The target is an ArsR family transcriptional regulator from Bacteriovoracales, or possibly one domain of it.

Target sequence: MNKVLKKAPIVAENLKLLAHEGRLKILCFLCDGEKSVSELEELTQLSQSQISQYLKKFEDKKIVRIRKDGKWSYYQICDQKMYSLIQSLHDIYCN

Starting binder sequence: NPVIRIIVSGLELAVRILEDPELRERVLRALESGREEDEGLSEETRRFFRMMRAVLERFVGDD

The two are predicted to dock like this:
Amino acid sequence: MNKVLKKAPIVAENLKLLAHEGRLKILCFLCDGEKSVSELEELTQLSQSQISQYLKKFEDKKIVRIRKDGKWSYYQICDQKMYSLIQSLHDIYCN
Amino acid sequence: NPVIRIIVSGLELAVRILEDPELRERVLRALESGREEDEGLSEETRRFFRMMRAVLERFVGDD
């Protein structure tokens, strides 16, 4: 109880990050494995500009990390709490 | 992708509840009593409580 009351505003800020169709889609696909921006464009039908903005926001919050392989950039989800939450949301709403 | 919209709507409601001191206290009391298992509630409401529990377990635990 006390911990939740103290942290509620911070938790709400983190949830605002997820409460967006485009951002949630990207994270859902990243739970399946690392992806490039080009792969995310194909999977989400979002523009490269939108995807880059969202990925930058996730990287700044340490939800995703970048692996560079020459000129290619691959993104992977690296926040285990976020990964676990997204899996739980799938279970709750798809079962 | 109606499932994504439903999840986003639930998350938006969770944000509004957590930002309101009175509403968040009432929802937290309901979670402590195990109300997400209450068969008198709608399926949508039970899913919402399960989502709230999943969120809080992951983001409030700093043990």
């Amino acid at each position: 109880m006390n911990k939740v009351l103290k942290k509620a505003p911070i938790v709400a800020e983190n949830l605002k990050l997820l409460a967006h169709e485009g951002r949630l889609k990207i994270l859902c696909f990243l739970c399946d494995g690392e992806k490039s921006v080009s792969e995310l464009e194909e999977l989400t039908q979002l523009s490269q500009s939108q995807i880059s903005q969202y990925l930058k926001k996730f990287e700044d919050k340490k939800i995703v990390r970048i692996r560079k392989d020459g000129k290619w950039s691959y993104y992977q989800i690296c926040d285990q709490k976020m990964y676990s939450l997204i899996q739980s949301l799938h279970d709750i709403y798809c079962n | 992708n109606p499932v994504i919209r439903i999840i986003v709507s639930g998350l938006e409601l969770a944000v509004r509840i957590l930002e309101d001191p009175e509403l968040r206290e009432r929802v937290l009391r309901a979670l402590e009593s195990g109300r997400e298992e209450d068969e008198g509630l709608s399926e949508e409401t039970r899913r919402f409580f399960r989502m709230m529990r999943a969120v809080l377990e992951r983001f409030v635990g700093d043990d």

All structures and binding outcomes described here are computed predictions, and none was tested in an experiment.

The first design carried Arg5Met, in the binder's first helix, and predicted binding was essentially unchanged. Arg5 had packed against the target's Glu21 and formed a salt bridge with it. Methionine kept the packing but had no charge to pair with the glutamate, which suggested that the salt bridge contributed little. The starting binder remained the best design so far.

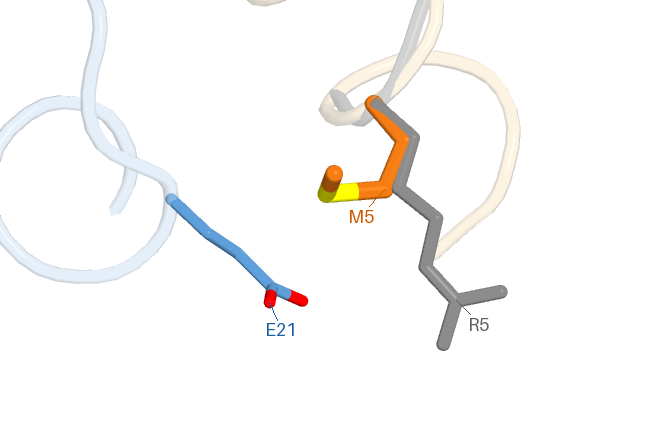
Arg5Met beside the target's Glu21, with the old side chain in gray, the new one in orange and the target in blue. Only one of the repeated predictions is pictured each time, with dashes for its possible hydrogen bonds; only those that persist from model to model count as bonds in the text.

Ala54Ile, in the third helix, was predicted to weaken binding. The alanine had only grazed the target's Leu85, Ser88 and Ile92, whereas isoleucine packed against Ser88 and Ile92. Nearby, however, the binder's Val55 lost contact with the target's Leu85, and its Arg58 lost a hydrogen bond to the target's Ser84. The bulkier, branched side chain may have gained its contacts by displacing its neighbors. Ala54 was retained.

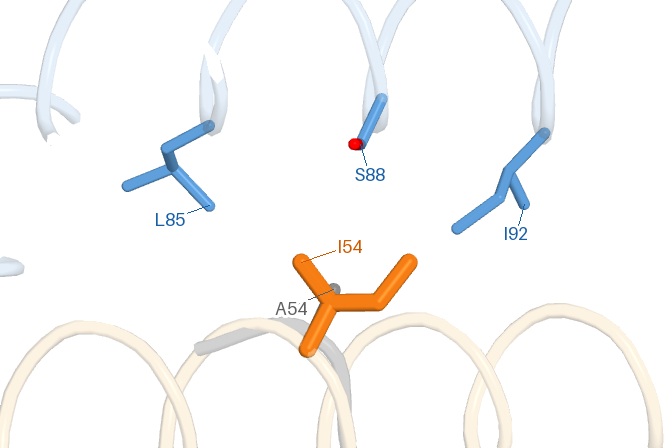
Ala54Ile with the target's Leu85, Ser88 and Ile92.

With Arg50Gln and Ala54Gly together in the third helix, predicted binding was weaker. Arg50 had rested on the target's Ile92, but neither new residue made steady contact with the target, and the binder's Arg47 also came away from Ile92. Glutamine is shorter than arginine, and glycine both removes a methyl group and tends to destabilize helices. Either change could have been responsible, and neither was kept.

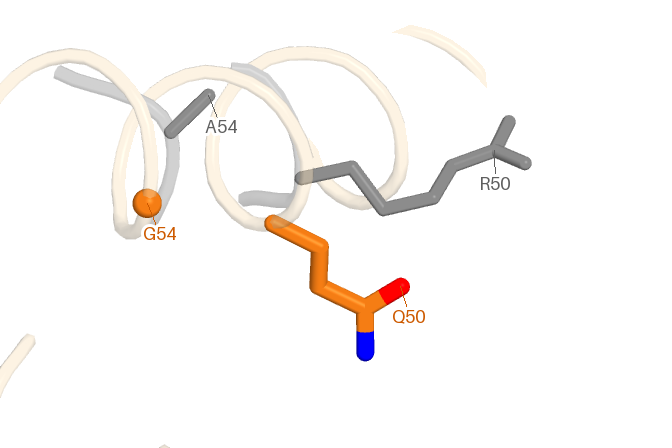
Ala54Gly and Arg50Gln, with the old binder laid onto the new pose and no target residue close enough to be drawn.

Glu12Arg, in the first helix, left predicted binding about the same. Glutamate had made only glancing contact with the target's Ala19, while arginine formed a hydrogen bond to that residue's backbone. A hydrogen bond at the edge of an interface often just replaces one made with water, which might explain the lack of benefit. The substitution was set aside.

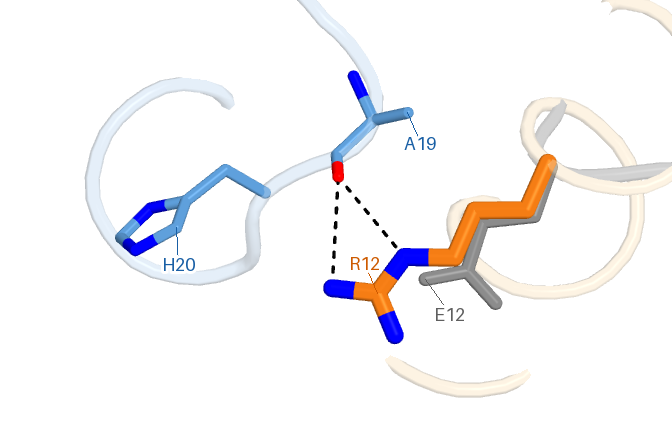
Glu12Arg near the target's Ala19 and His20.

The next design combined Met51Asp and Val60Phe, both in the third helix, and was predicted to diminish binding sharply. Met51 had packed against the target's Leu89 and Tyr93. Aspartate lost both and only brushed the target's Ile92. Val60 had lain against the target's Lys3, Val4 and Lys7, whereas phenylalanine packed on Val11, Asn14, Lys81 and Leu85 and made a backbone hydrogen bond to Lys7.

A short, charged side chain is a poor match for a hydrophobic patch, so the aspartate was a plausible cause. The large ring at position 60 could also have disturbed the fit, and this design could not separate the two effects. Both substitutions were discarded.

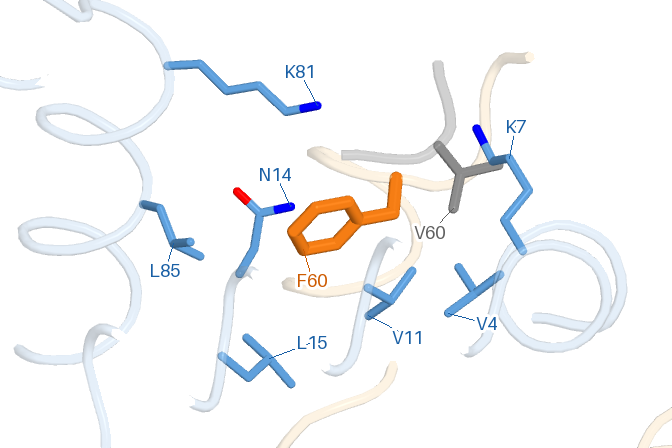
Val60Phe among the target's Val4, Lys7, Val11, Asn14, Leu15, Lys81 and Leu85.

Ile4Leu and Glu19Ala, both in the first helix, made no appreciable difference to predicted binding. Leucine covered the same target residues as isoleucine had: Glu21, Leu24 and Lys25. Alanine gave up Glu19's salt bridge with the target's Lys16, but also removed a negative charge from beside the target's Glu13. The lost attraction and the relieved repulsion may have offset each other, or both may have been small. The starting binder was still the best design so far.

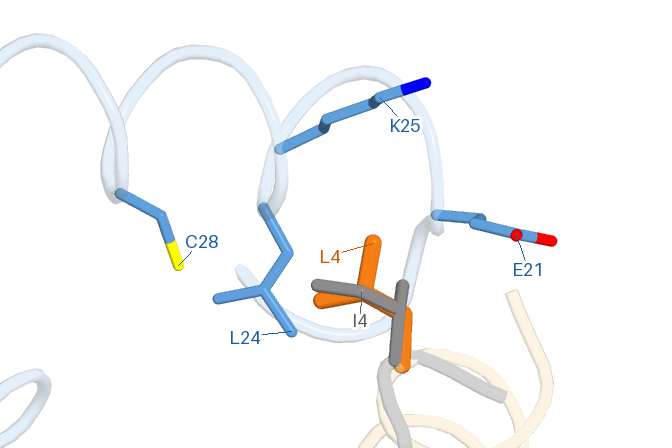
Ile4Leu with the target's Glu21, Leu24, Lys25 and Cys28.

Arg58Ile, near the end of the third helix, was predicted to strengthen binding. Arginine had formed hydrogen bonds to the target's Ser84 and Ser88 while packing on Ser84 and Leu85. Isoleucine gave up the hydrogen bonds, kept the packing and added contact with the target's Lys81, which the binder's Phe59 now reached as well.

A lysine offers a hydrocarbon stem beneath its charged tip, so Lys81 and Leu85 can together accommodate a nonpolar partner. Isoleucine probably suited this surface better than a flexible, positively charged arginine did. This became the best design so far, and Arg58Ile was carried forward.

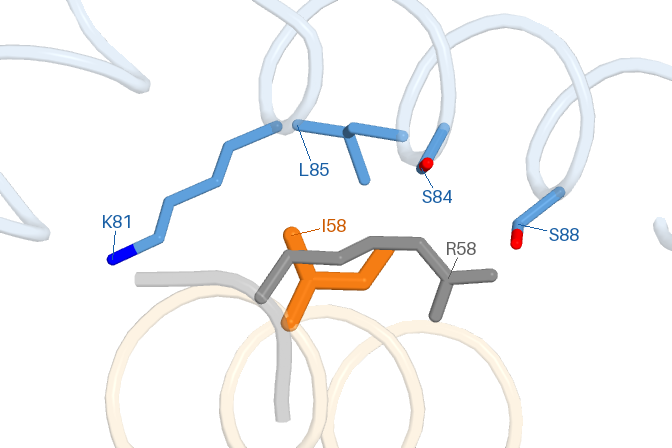
Arg58Ile with the target's Lys81, Ser84, Leu85 and Ser88.

Predicted binding held level when Phe48Met and Val60Asn were introduced into the third helix. Phe48 had hardly reached the target's Tyr93, and methionine made no steady contact. Asparagine stayed against the target's Val4 but lost valine's packing on Lys3 and Lys7. Meanwhile, the binder's Leu11 and Leu18 picked up the target's Leu89 and Leu15, respectively, perhaps compensating. Neither original side chain appeared indispensable, but the replacements were not adopted.

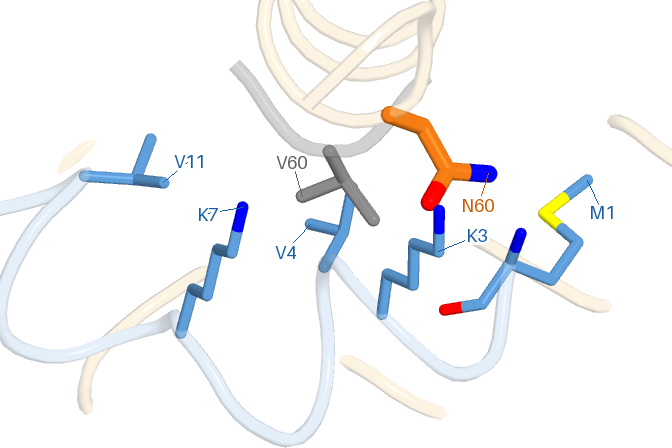
Val60Asn with the target's Met1, Lys3, Val4, Lys7 and Val11.

Pairing Val8Asp in the first helix with Phe48Leu in the third gave weaker predicted binding. Val8 had nestled against the target's Ala19, His20 and Glu21. Aspartate retained only His20, packing against it and forming a hydrogen bond to its backbone. Leucine at position 48 made no steady contact with the target.

Because methionine had been tolerated at 48, suspicion fell mainly on the aspartate, which sacrificed nonpolar packing and put a negative charge near the target's Glu21. It was not tested alone, however. The Arg58Ile binder remained the best design so far.

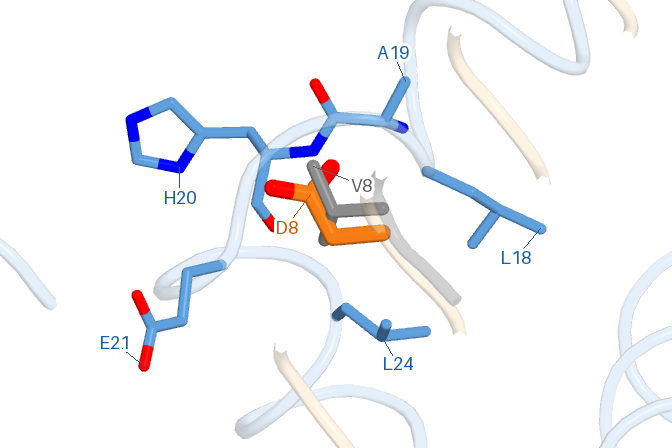
Val8Asp with the target's Leu18, Ala19, His20, Glu21 and Leu24.

Arg5Lys and Ile7Val, two conservative substitutions in the first helix, left predicted binding much as it was. Lysine preserved the salt bridge with the target's Glu21, though not the packing against it. Valine, one carbon smaller than isoleucine, still reached the target's Leu24, Leu89 and Tyr93. Each position kept its basic chemistry, which probably explained the tolerance. Neither substitution was carried forward.

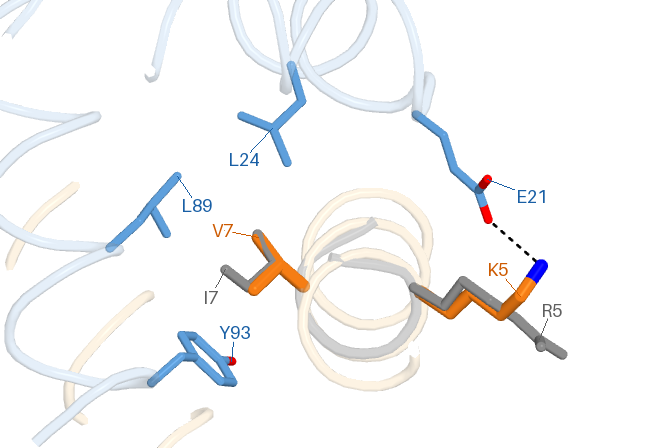
Ile7Val and Arg5Lys with the target's Glu21, Leu24, Leu89 and Tyr93.

A design with Glu19Leu in the first helix and Arg47Glu in the third was predicted to bind about as well as the best design so far. Leucine exchanged the salt bridge to the target's Lys16 for packing on its Ala12. Glutamate lay against the target's Ile92 and Tyr93, as arginine had, despite the opposite charge. That contact therefore seemed to use the side chain's carbon stem more than its tip. The pair was not kept.

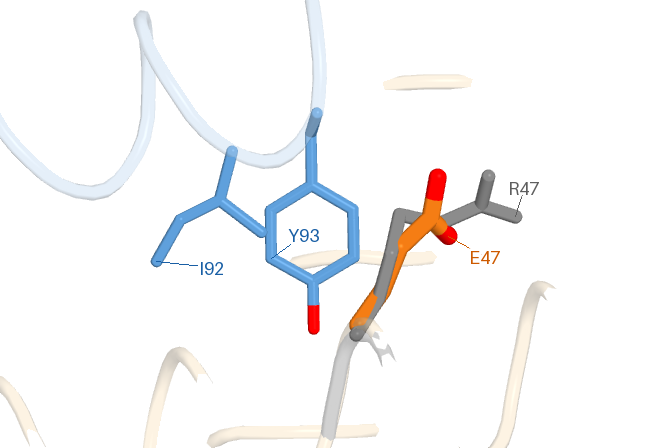
Arg47Glu against the target's Ile92 and Tyr93.

Glu12Thr, in the first helix, had no clear effect on predicted binding. Like glutamate, threonine only skimmed the target's Ala19. Negative, positive and neutral side chains had now fared alike here, as would be expected of a peripheral position. Glu12 stayed.

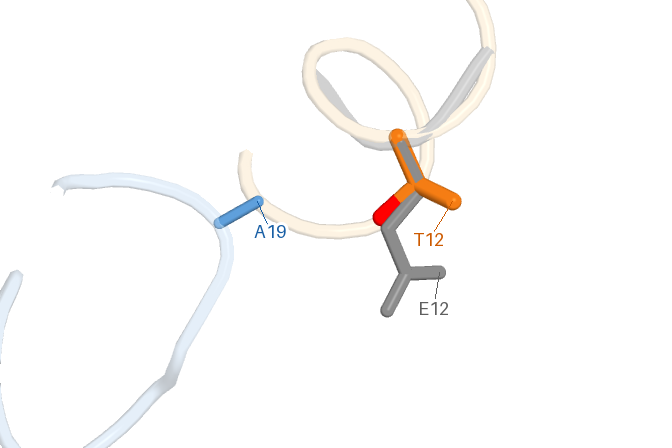
Glu12Thr beside the target's Ala19.

Ile4Leu in the first helix and Arg24Ile in the second were together predicted to boost binding. In the best design so far, Ile4 had packed on the target's Glu21 and Leu24, whereas leucine packed on its Leu24 and Lys25. At binder position 24, arginine had touched the target's Ala8, and isoleucine instead met its Leu5. The binder's Leu18 regained contact with the target's Ala8, and its Glu25 and Leu28 both reached the target's Met1.

Isoleucine may have helped the second helix settle against the hydrophobic residues at the target's N-terminus. Ile4Leu had brought no gain in an earlier design, but it had been paired with Glu19Ala and lacked Arg58Ile, so the credit could not be assigned to either substitution alone. Both joined Arg58Ile in the new best design so far.

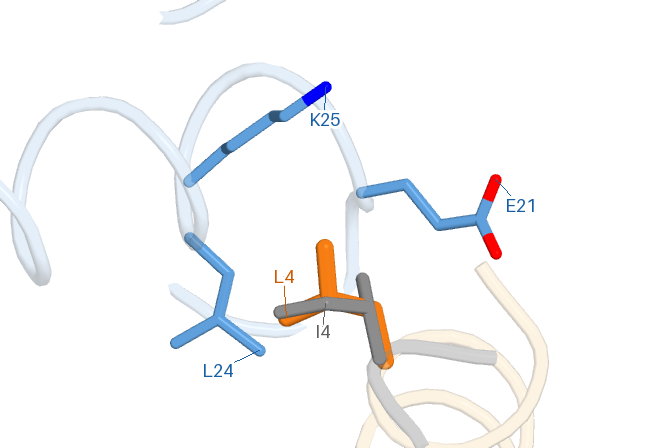
Ile4Leu with the target's Glu21, Leu24 and Lys25.

With Ile6Glu in the first helix, predicted binding was comparable. Glutamate packed on the target's Tyr93, as isoleucine had, presumably with its charge still exposed to water. There were shifts elsewhere, including loss of contact between the binder's Met51 and the target's Leu89, but no evident net cost. Ile6 was left in place.

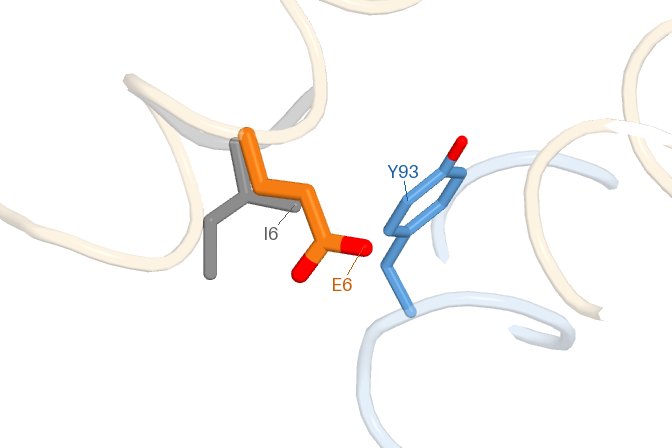
Ile6Glu against the target's Tyr93.

Combining Ile6Glu with Glu44Pro, in the third helix, was predicted neither to strengthen nor to weaken binding. Glu6 again lay on the target's Tyr93, and the same shifts appeared elsewhere. Neither glutamate nor proline at position 44 made steady contact with the target. Proline often disrupts helices, but it seemed to be tolerated at this spot. The best design so far was unchanged.

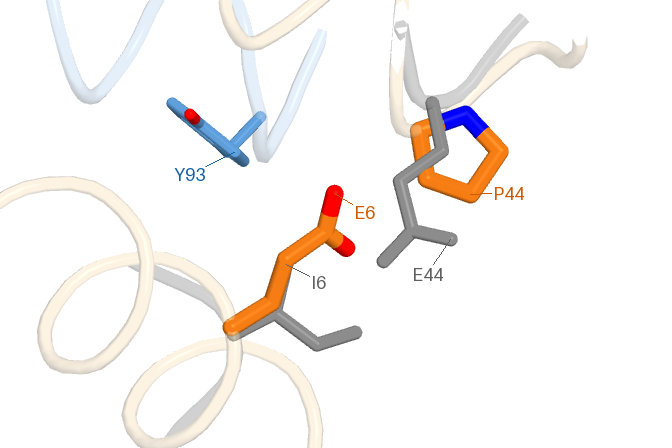
Ile6Glu and Glu44Pro, with the target's Tyr93.

Arg47Ala, in the third helix, also left predicted binding about level. Arginine had packed on the target's Ile92 and Tyr93 and formed a hydrogen bond to the backbone of Ile92. Alanine kept only the Tyr93 contact, and the binder's Asp63 lost its salt bridge with the target's Lys3. Together with the earlier glutamate, this suggested that neither charge nor length mattered much at position 47. The substitution was not retained.

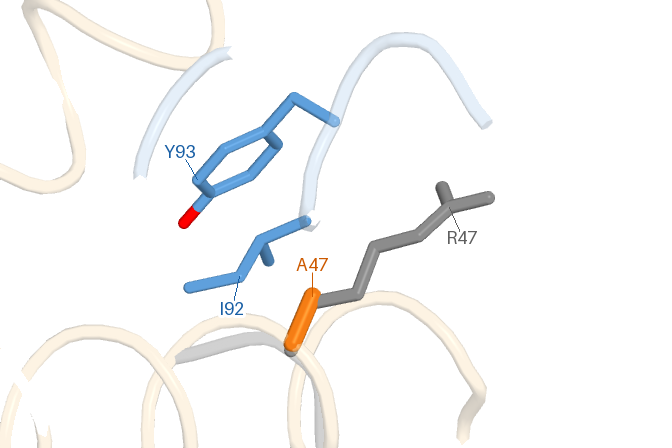
Arg47Ala with the target's Ile92 and Tyr93.

The best design overall carried Ile4Leu, Arg24Ile and Arg58Ile. Its predicted binding was stronger than that of the starting binder, and its interface was modelled with confidence.

Final binder sequence: NPVLRIIVSGLELAVRILEDPELIERVLRALESGREEDEGLSEETRRFFRMMRAVLEIFVGDD

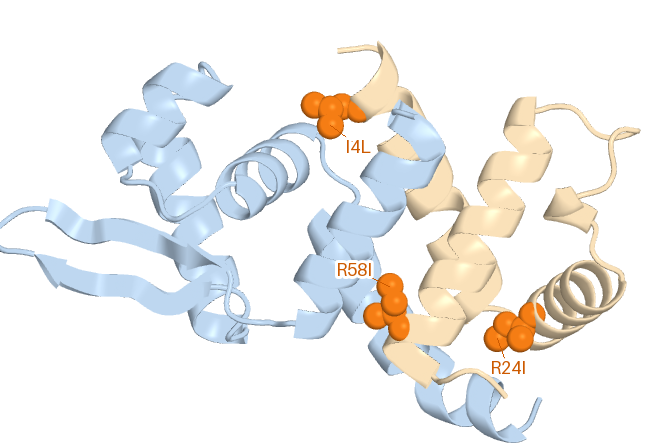
The whole final complex, with the target in pale blue, the binder in pale orange and the side chains that differ from the start as orange spheres.

For this target, the predictions favored mainly nonpolar packing from all three binder helices. In the first, aliphatic residues at positions 4 and 7 met the target's Leu24, with position 7 also reaching Leu89 and Tyr93, and valine at 8 fitted against Ala19 through Glu21. The binder's Leu11, Val15 and Leu18 continued this stripe, although they were never varied. In the second helix, Ile24 and Leu28 covered the target's Met1, Val4 and Leu5. In the third, Met51 met the target's Leu89, while Ile58 and Phe59 packed on its Lys81 and Leu85. The clearest single preference was for isoleucine over arginine at 58.

The predictions also favored keeping alanine at binder position 54 and avoiding a bulky, branched residue there. Aspartate at 8 or 51, phenylalanine at 60, glutamine at 50 and glycine at 54 all warranted caution, though each was tried only alongside another substitution. Positions 5, 6, 12, 19 and 47 tolerated changes of charge, so polar contacts at the rim appeared to matter less than a close hydrophobic fit.